User: The target is a Bacillota protein with a ribosomal protein eL8/eL30/eS12/Gadd45 domain. Where does this antibody Fv sit on it?

Target: MTDKIYGMIGLSRKSGSLVLGFDLVEEQIKKKKLHLVIFTSDSSEKGRNHLIQLCDAYEVKYLEHGSKQELGKILNKLEVSFVGIRDKNMAGYIIKHD

Starting Fv: VH: QVQLVQSGAEVKKPGASVKVSCKASGYTSNNVLIEWVRQAPRQGLEWMGEINLDNPYKRLNQKFKDRVTMTRDTSTSTVYMELSSLRSEDTAVYYCARSEGRLDMAYWGQGTLVTVSS VL: DIVMTQTPLSLSVTPGQPASISCRSSQSLYFEFGINTLYWYLHKPGQPPQLLIYEGSKRFSGVPDRFSGSGSGTDFTLKISRVEAEDVGVYYCMQRFDSPKTFGGGTKVEIK

Co-folded model of the target and the binder:
């Protein structure tokens, strides 16, 4: 694992700043609790389109990084396609080091 | 003061590649996307894809599959669209356009004519 | 892909008279929160396209109030209350509900 983004995603989970999966990410966008949404390059088109529309409406930043298997490994799951970051500084770090 | 300035017209042979640049200025939004749209002679508008200037997000129209590459240079606020394996039907004016949140393709570059001929 | 169908294909209008352009989508463009993901553009001769209407009915900054958008779901209309010479060009609807973004085939507006 070579990148600083995966490292910060791991720290975000440890600190309670990470939101996992489509349903929880959607909920937290609507509650204005997220500073960044991350989706993988192989995430579903329908899920991405929906979350992008929400991010635009709620002024939440988003980016694409990695694959669902890689992100799953980081998070000790088989596959993860969508995550959200609650902490503003952790989100900012990820955006800068893409 | 939103401005998009594109690189100049190009003439290419079939099989070649073309790389069109789009320099953006005057933006401050969180979700600024640069869209690429083309218009062939006597045709309508066709969306080719989008790329974010400030993070690694991009999304391409699958109709162009392996022929389109979009890249960015954040230090110069410039995005690039490269179309490979050119054919005569790729002759078109290529536009970049800026989207900001709920405003989609609100500001447009001047267009870049790409002519593909033998 | 969402198919966008515009009618008419062309329109010849006496100056000062109203014009109406229809756009129909193959799927609903309604998103949550009352947002219709439908946009209108004008492509004047010799200029790049310009945004007129966003989210179905909202005028973009600097667009004259003679332009109005209406409709919801799958059926949308752009109206020009009094056509002026500067309104000549091709009008396009566009959707961003789903990827790829797609445009209608265009409606050419001419002065008669």
């Amino acid at each position: 694992m070579t990148d600083k983004i995966y490292g910060m995603i791991g720290l975000s989970r440890k600190s309670g700043s990470l939101v996992l999966g489509f349903d929880l990410v959607e909920e937290q966008i609507k509650k204005k609790k997220l500073h960044l949404v991350i989706f993988t390059s192989d995430s579903s088109e329908k899920g991405r389109n929906h979350l992008i529309q929400l991010c635009d409406a709620y002024e939440v930043k988003y980016l694409e990084h990695g694959s669902k298997q890689e992100l799953g490994k980081i998070l000790n799951k088989l596959e993860v396609s969508f995550v959200g970051i609650r902490d503003k500084n952790m989100a900012g770090y990820i955006i800068k080091h893409d | 003061q939103v401005q998009l300035v594109q690189s100049g017209a190009e003439v290419k042979k079939p099989g070649a590649s073309v790389k069109v640049s789009c320099k953006a200025s005057g933006y401050t939004s969180n979700n600024v996307l640069i869209e690429w749209v083309r218009q062939a002679p006597r045709q309508g508008l066709e969306w080719m894809g989008e790329i974010n200037l400030d993070n690694p997000y991009k999304r391409l129209n699958q109709k162009f599959k392996d022929r389109v590459t979009m890249t960015r240079d954040t230090s110069t606020s410039t995005v690039y669209m490269e179309l490979s394996s050119l054919r005569s039907e790729d002759t078109a004016v290529y536009y970049c356009a800026r989207s900001e949140g709920r405003l989609d393709m609100a500001y447009w570059g001047q267009g870049t004519l790409v002519t593909v001929s033998s | 892909d969402i198919v966008m169908t515009q009618t008419p294909l062309s329109l010849s209008v006496t100056p000062g008279q109203p014009a109406s352009i229809s756009c129909r989508s193959s799927q609903s463009l309604y998103f949550e929160f009352g947002i219709n993901t439908l946009y209108w553009y004008l492509h004047k001769p010799g200029q790049p396209p310009q945004l007129l209407i966003y989210e179905g009915s909202k005028r973009f900054s600097g667009v004259p109030d003679r332009f109005s958008g209406s409709g919801s779901g799958t059926d949308f209309t752009l109206k020009i209350s009094r056509v002026e010479a500067e309104d000549v060009g091709v009008y396009y609807c566009m959707q961003r509900f789903d990827s790829p973004k797609t445009f209608g085939g265009g409606t050419k507006v001419e002065i008669k």

Reply: The site centres on the target helix spanning Glu45 to Tyr58 and the following loop and strand. Every effect described here comes from a computed assessment of a predicted structure, and neither has been confirmed by experiment. Numbering is sequential along each chain, and the best design so far serves as the template.

User: What does heavy Asp54 to Pro do in the first round?

Reply: This CDR-H2 aspartate only grazes target Ile95. Predicted affinity is lower with proline, and no reliable pose emerges. So faint a contact hardly explains the loss; proline may distort the loop.

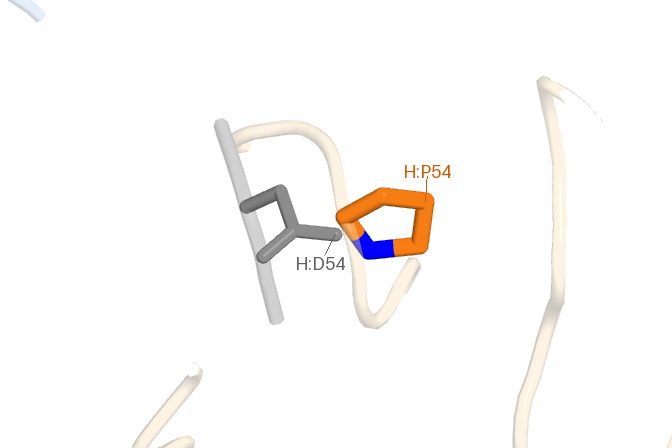
Heavy Asp54 to Pro, with the old side chain gray and the new one orange; target residues, blue in other close-ups, are too distant to appear. Each close-up shows one of several predicted models, with close polar atoms joined by dashes; some don't hold up in repeat predictions, and the text doesn't count them.

User: And light Arg96 to Lys?

Reply: From CDR-L3, the arginine forms a salt bridge with target Asp56 and hydrogen-bonds to target Gln53 through both backbone and side chain. The substitution is predicted to be damaging, and the Fv cannot be placed with confidence. Lysine keeps the charge, so arginine's reach and branched hydrogen-bonding tip probably matter.

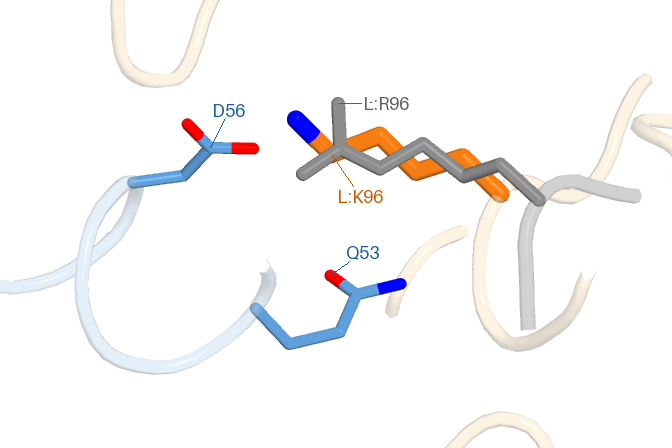
Light Arg96 to Lys, beside target Gln53 and Asp56.

User: What about heavy Arg59 to Tyr?

Reply: This CDR-H2 arginine hydrogen-bonds to target Asn49. The predicted effect is negative. The pose is too uncertain to read new contacts, but this template may depend on the arginine's hold on the helix.

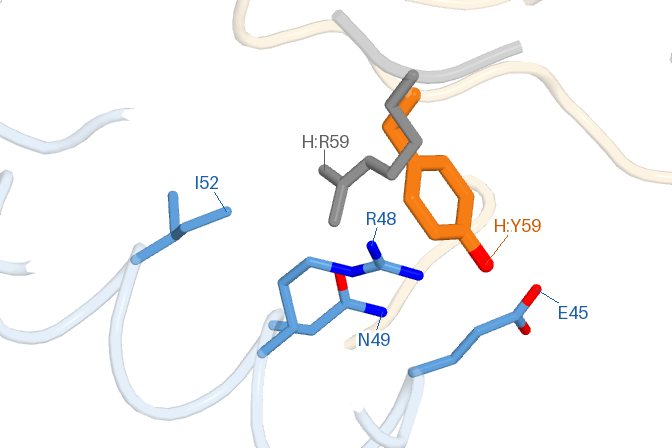
Heavy Arg59 to Tyr, with target Glu45, Arg48, Asn49 and Ile52.

User: How does light Arg96 to Asn fare?

Reply: It replaces the same partner of target Gln53 and Asp56, and predicted affinity is lower. There is no dependable pose, though a short, neutral amide is unlikely to make up for the salt bridge.

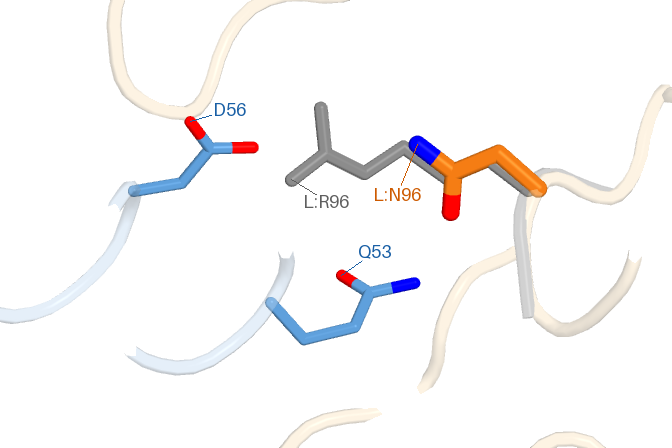
Light Arg96 to Asn, laid onto the template's pose near target Gln53 and Asp56.

User: Suppose heavy Arg102 to Lys comes together with light Ser99 to Lys.

Reply: Heavy Arg102, in CDR-H3, rests against target Ala57, while light Ser99, in CDR-L3, brushes target Glu45 and Asn49. The pair is predicted to be damaging, so the starting design remains the template. The resulting complex is uncertain, and neither substitution can be blamed alone.

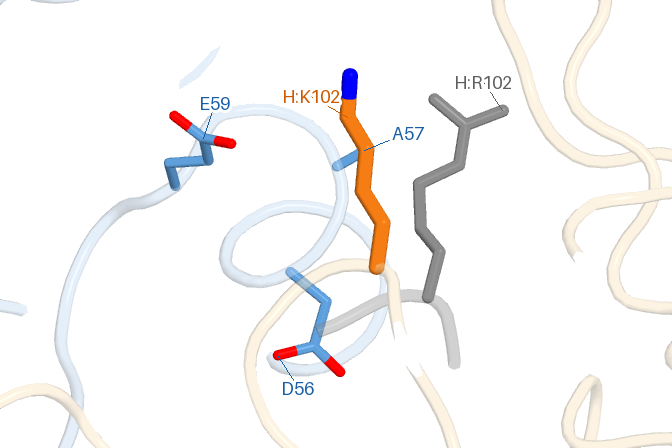
Heavy Arg102 to Lys, with target Asp56, Ala57 and Glu59.

User: What of heavy Asn30 to Ile with heavy Pro56 to Arg?

Reply: Heavy Asn30, in CDR-H1, lies against target Lys61, and heavy Pro56, in CDR-H2, against target Leu63 and Asp98. Predicted affinity is higher, and both substitutions enter the template.

Heavy Arg56 forms a salt bridge and a backbone hydrogen bond with target Asp98, while the isoleucine only skims target Lys61. Elsewhere, heavy Asn31 gains a hydrogen bond to the backbone of target Tyr62, and heavy Arg102 meets target Asp56. Pairing with the target's acidic chain end plausibly helps, but the credit cannot be divided.

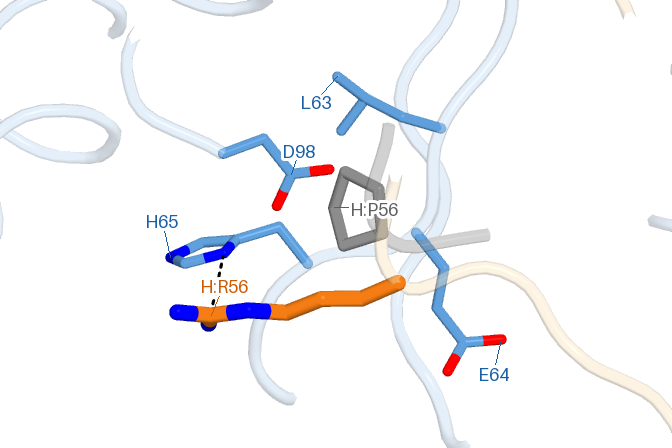
Heavy Pro56 to Arg, with target Leu63, Glu64, His65 and Asp98.

User: What does heavy Arg59 to Tyr do on this template?

Reply: Here the arginine leans on target Arg48, bringing like charges together. This time tyrosine is predicted to be tolerated, though it is not adopted. It sits against target Glu45 and hydrogen-bonds to it. The backbone of light Phe97 gains bonds to target Asn49 and Gln53, while heavy Arg56 loses its backbone bond and heavy Arg102 leaves target Asp56. Gains and losses may cancel, and the contrast with round three suggests that this position depends on its surroundings.

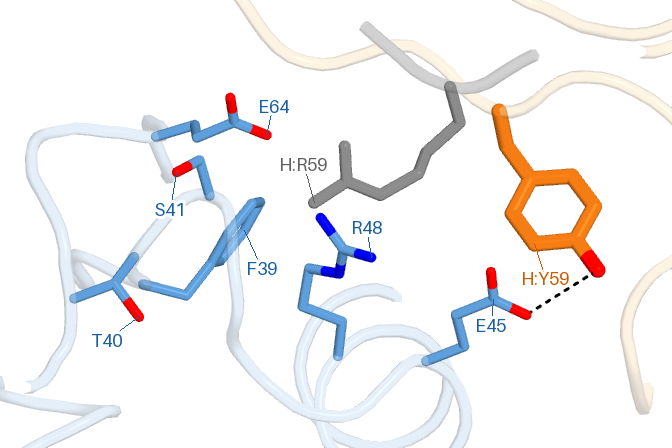
Heavy Arg59 to Tyr, among target Phe39, Glu45, Arg48 and Glu64.

User: How about light Phe97 to His plus light Ser99 to Thr?

Reply: The phenylalanine has only glancing contact with target Asn49 and Gln53, and the serine now hydrogen-bonds to target Glu45. The predicted effect is neutral, and the template stands. Histidine is just as peripheral, and threonine merely brushes target Glu45 and Asn49, which suggests the serine's bond is dispensable.

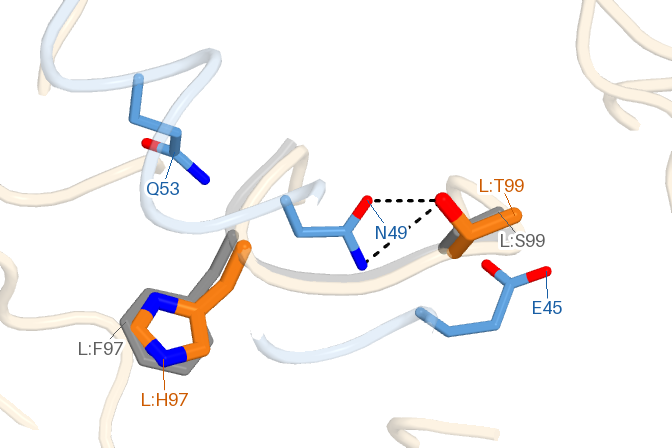
Light Phe97 to His and light Ser99 to Thr, with target Glu45, Asn49 and Gln53.

User: And light Asp98 to Glu?

Reply: This CDR-L3 aspartate makes a salt bridge with target Lys46 and a hydrogen bond with target Asn49. Predicted affinity is about the same, so aspartate stays. Glutamate gives up both interactions, just grazing target Asn49, and heavy Asn31 loses its bond to target Tyr62. The contacts do not explain why this costs so little.

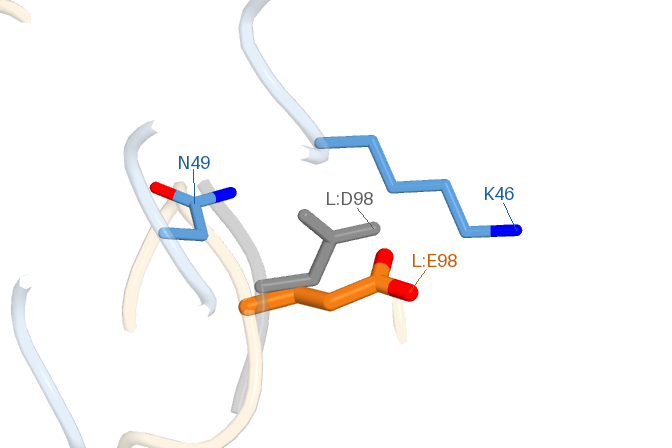
Light Asp98 to Glu, near target Lys46 and Asn49.

User: What happens with light Arg96 to Gln?

Reply: The arginine still holds target Gln53 and Asp56. Predicted affinity is far lower, and no trustworthy pose is found. Glutamine can hydrogen-bond but has no charge. Taken with lysine and asparagine, it suggests that the position needs arginine's charge and shape together.

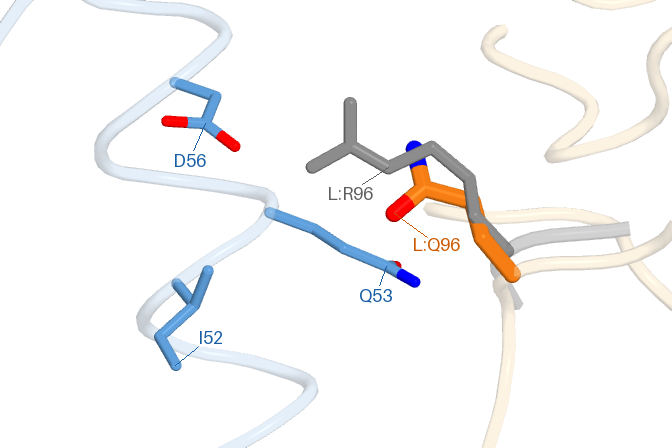
Light Arg96 to Gln, with target Ile52, Gln53 and Asp56.

User: What about light Asp98 to Ser?

Reply: Again the aspartate's partners are target Lys46 and Asn49. Serine is predicted to be tolerated, without displacing the template. It keeps only a faint contact with target Asn49. As with glutamate, the lost interactions seem to be worth little, perhaps because water competes for them.

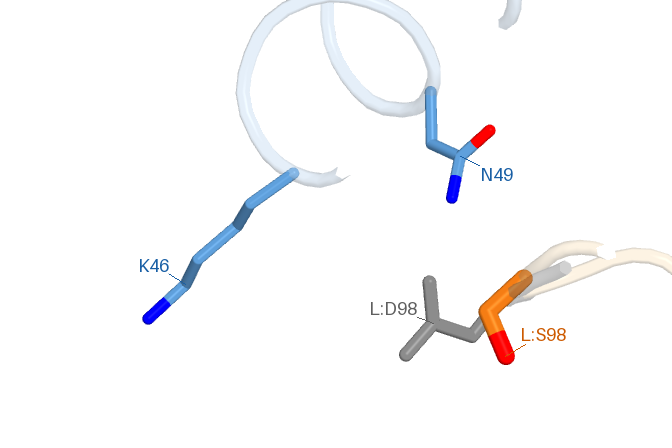
Light Asp98 to Ser, near target Lys46 and Asn49.

User: And light Ser99 to Thr by itself?

Reply: The serine hydrogen-bonds to target Glu45. Predicted affinity is essentially unchanged, and serine is retained. Threonine bonds to target Asn49 instead, so either small hydroxyl side chain appears to serve.

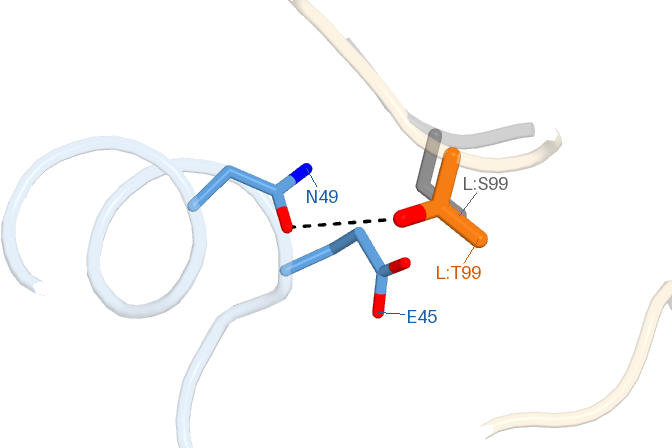
Light Ser99 to Thr, with target Glu45 and Asn49.

User: How does a round with light Thr37 to Ser go?

Reply: This CDR-L1 threonine scarcely reaches target Gln53. The predicted effect is positive, and serine joins the template. It hydrogen-bonds to target Gln53, while light Arg96 loses its backbone bond to that residue. Removing the methyl group probably lets the hydroxyl turn toward the glutamine.

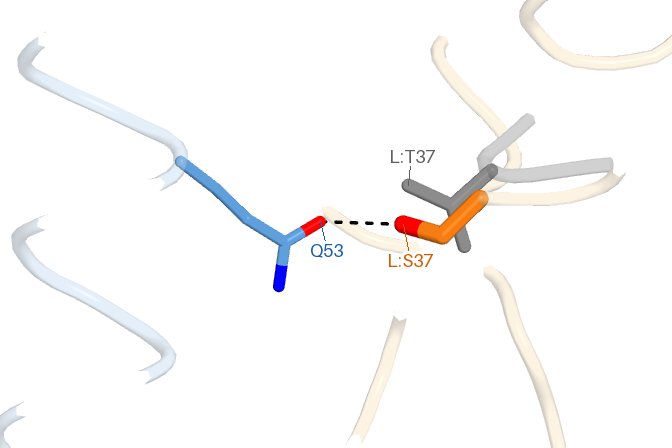
Light Thr37 to Ser, beside target Gln53.

User: What does light Phe33 to Pro do?

Reply: The ring, also in CDR-L1, lies against target Lys30 and Tyr58. Proline is predicted to be advantageous and is carried forward, although it makes no lasting target contact itself.

Light Glu32 is no longer close to the like-charged target Glu26. Heavy Arg59 trades a hydrogen bond with target Asn49 for a salt bridge with target Glu64, heavy Asn31 settles against target Lys61, and the backbone of light Phe97 bonds to target Gln53. The benefit is probably indirect, with proline reshaping the loop and adjusting how the Fv sits.

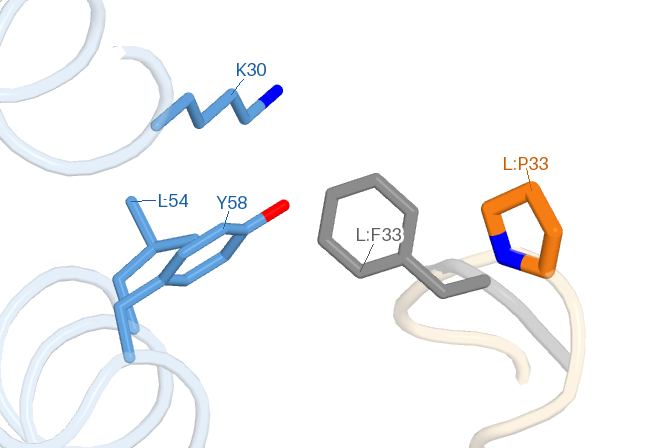
Light Phe33 to Pro, with target Lys30, Leu54 and Tyr58.

User: And heavy Ile30 to Leu?

Reply: By now the isoleucine nestles against target Val60 and Lys61, with a backbone hydrogen bond to the latter. The predicted effect is neutral, so isoleucine stays. Leucine contacts target Glu59 and Lys61. Heavy Arg59 returns to target Asn49, leaving target Arg48 and Glu64, and light Ser99 comes away from target Glu45. Either aliphatic side chain seems to suit the hydrocarbon stem of target Lys61.

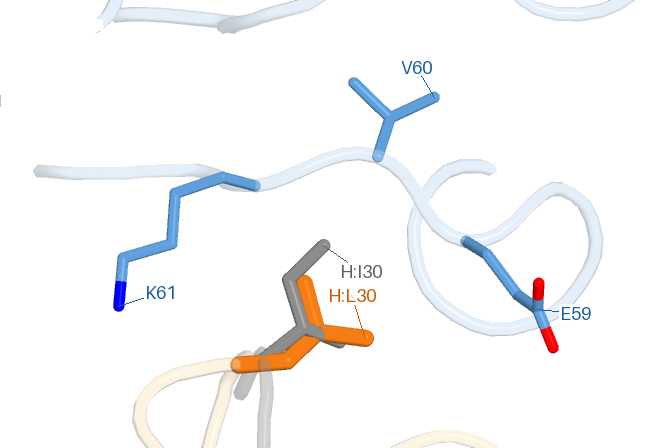
Heavy Ile30 to Leu, with target Glu59, Val60 and Lys61.

User: Which design ranks highest overall?

Reply: It combines heavy Asn30 to Ile, heavy Pro56 to Arg, light Thr37 to Ser and light Phe33 to Pro. Its predicted affinity is far higher than the starting design's, and its interface is modelled with confidence.

Its sequence: VH: QVQLVQSGAEVKKPGASVKVSCKASGYTSINVLIEWVRQAPRQGLEWMGEINLDNRYKRLNQKFKDRVTMTRDTSTSTVYMELSSLRSEDTAVYYCARSEGRLDMAYWGQGTLVTVSS VL: DIVMTQTPLSLSVTPGQPASISCRSSQSLYFEPGINSLYWYLHKPGQPPQLLIYEGSKRFSGVPDRFSGSGSGTDFTLKISRVEAEDVGVYYCMQRFDSPKTFGGGTKVEIK

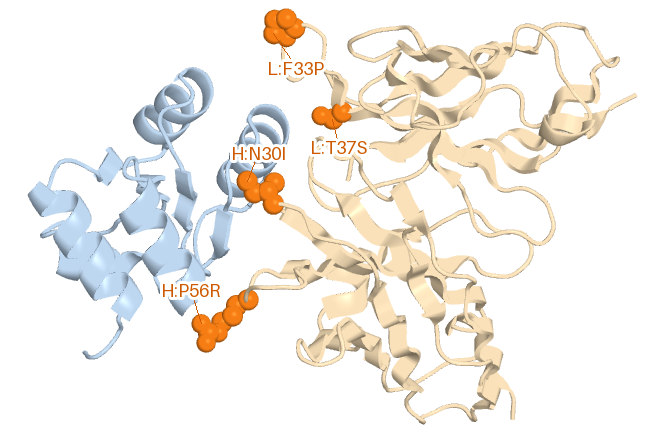
The whole final complex, with the target pale blue, the binder pale orange and the side chains that differ from the start as orange spheres.

User: So what does this target want from a binder?

Reply: Along the helix, the predictions favor arginine at light 96 opposite target Asp56, and serine's small hydroxyl at light 37 for target Gln53. Proline is preferred to phenylalanine at light 33, apparently for loop shape. Isoleucine at heavy 30 and arginine at heavy 56 are favored as a pair, although that arginine is not among the final contacts and leucine does about as well as the isoleucine.

Other modelled contacts are never varied alone. The amides of heavy Asn31 and Asn55 bond to the target backbone around Val60 and Tyr62. The aromatic heavy Tyr57 covers target Phe39 and Ile52, and light Phe31 covers target His50, Gln53 and Leu54. Light Glu32 pairs with target Lys30, and heavy Arg102 rests on target Asp56 and Ala57.

The predictions leave room for glutamate or serine at light 98 and for threonine at light 99, with or without histidine at light 97, while tyrosine at heavy 59 depends on the template. They disfavor proline at heavy 54, lysines at heavy 102 and light 99 together, and every replacement tried for light Arg96, even one that keeps its charge.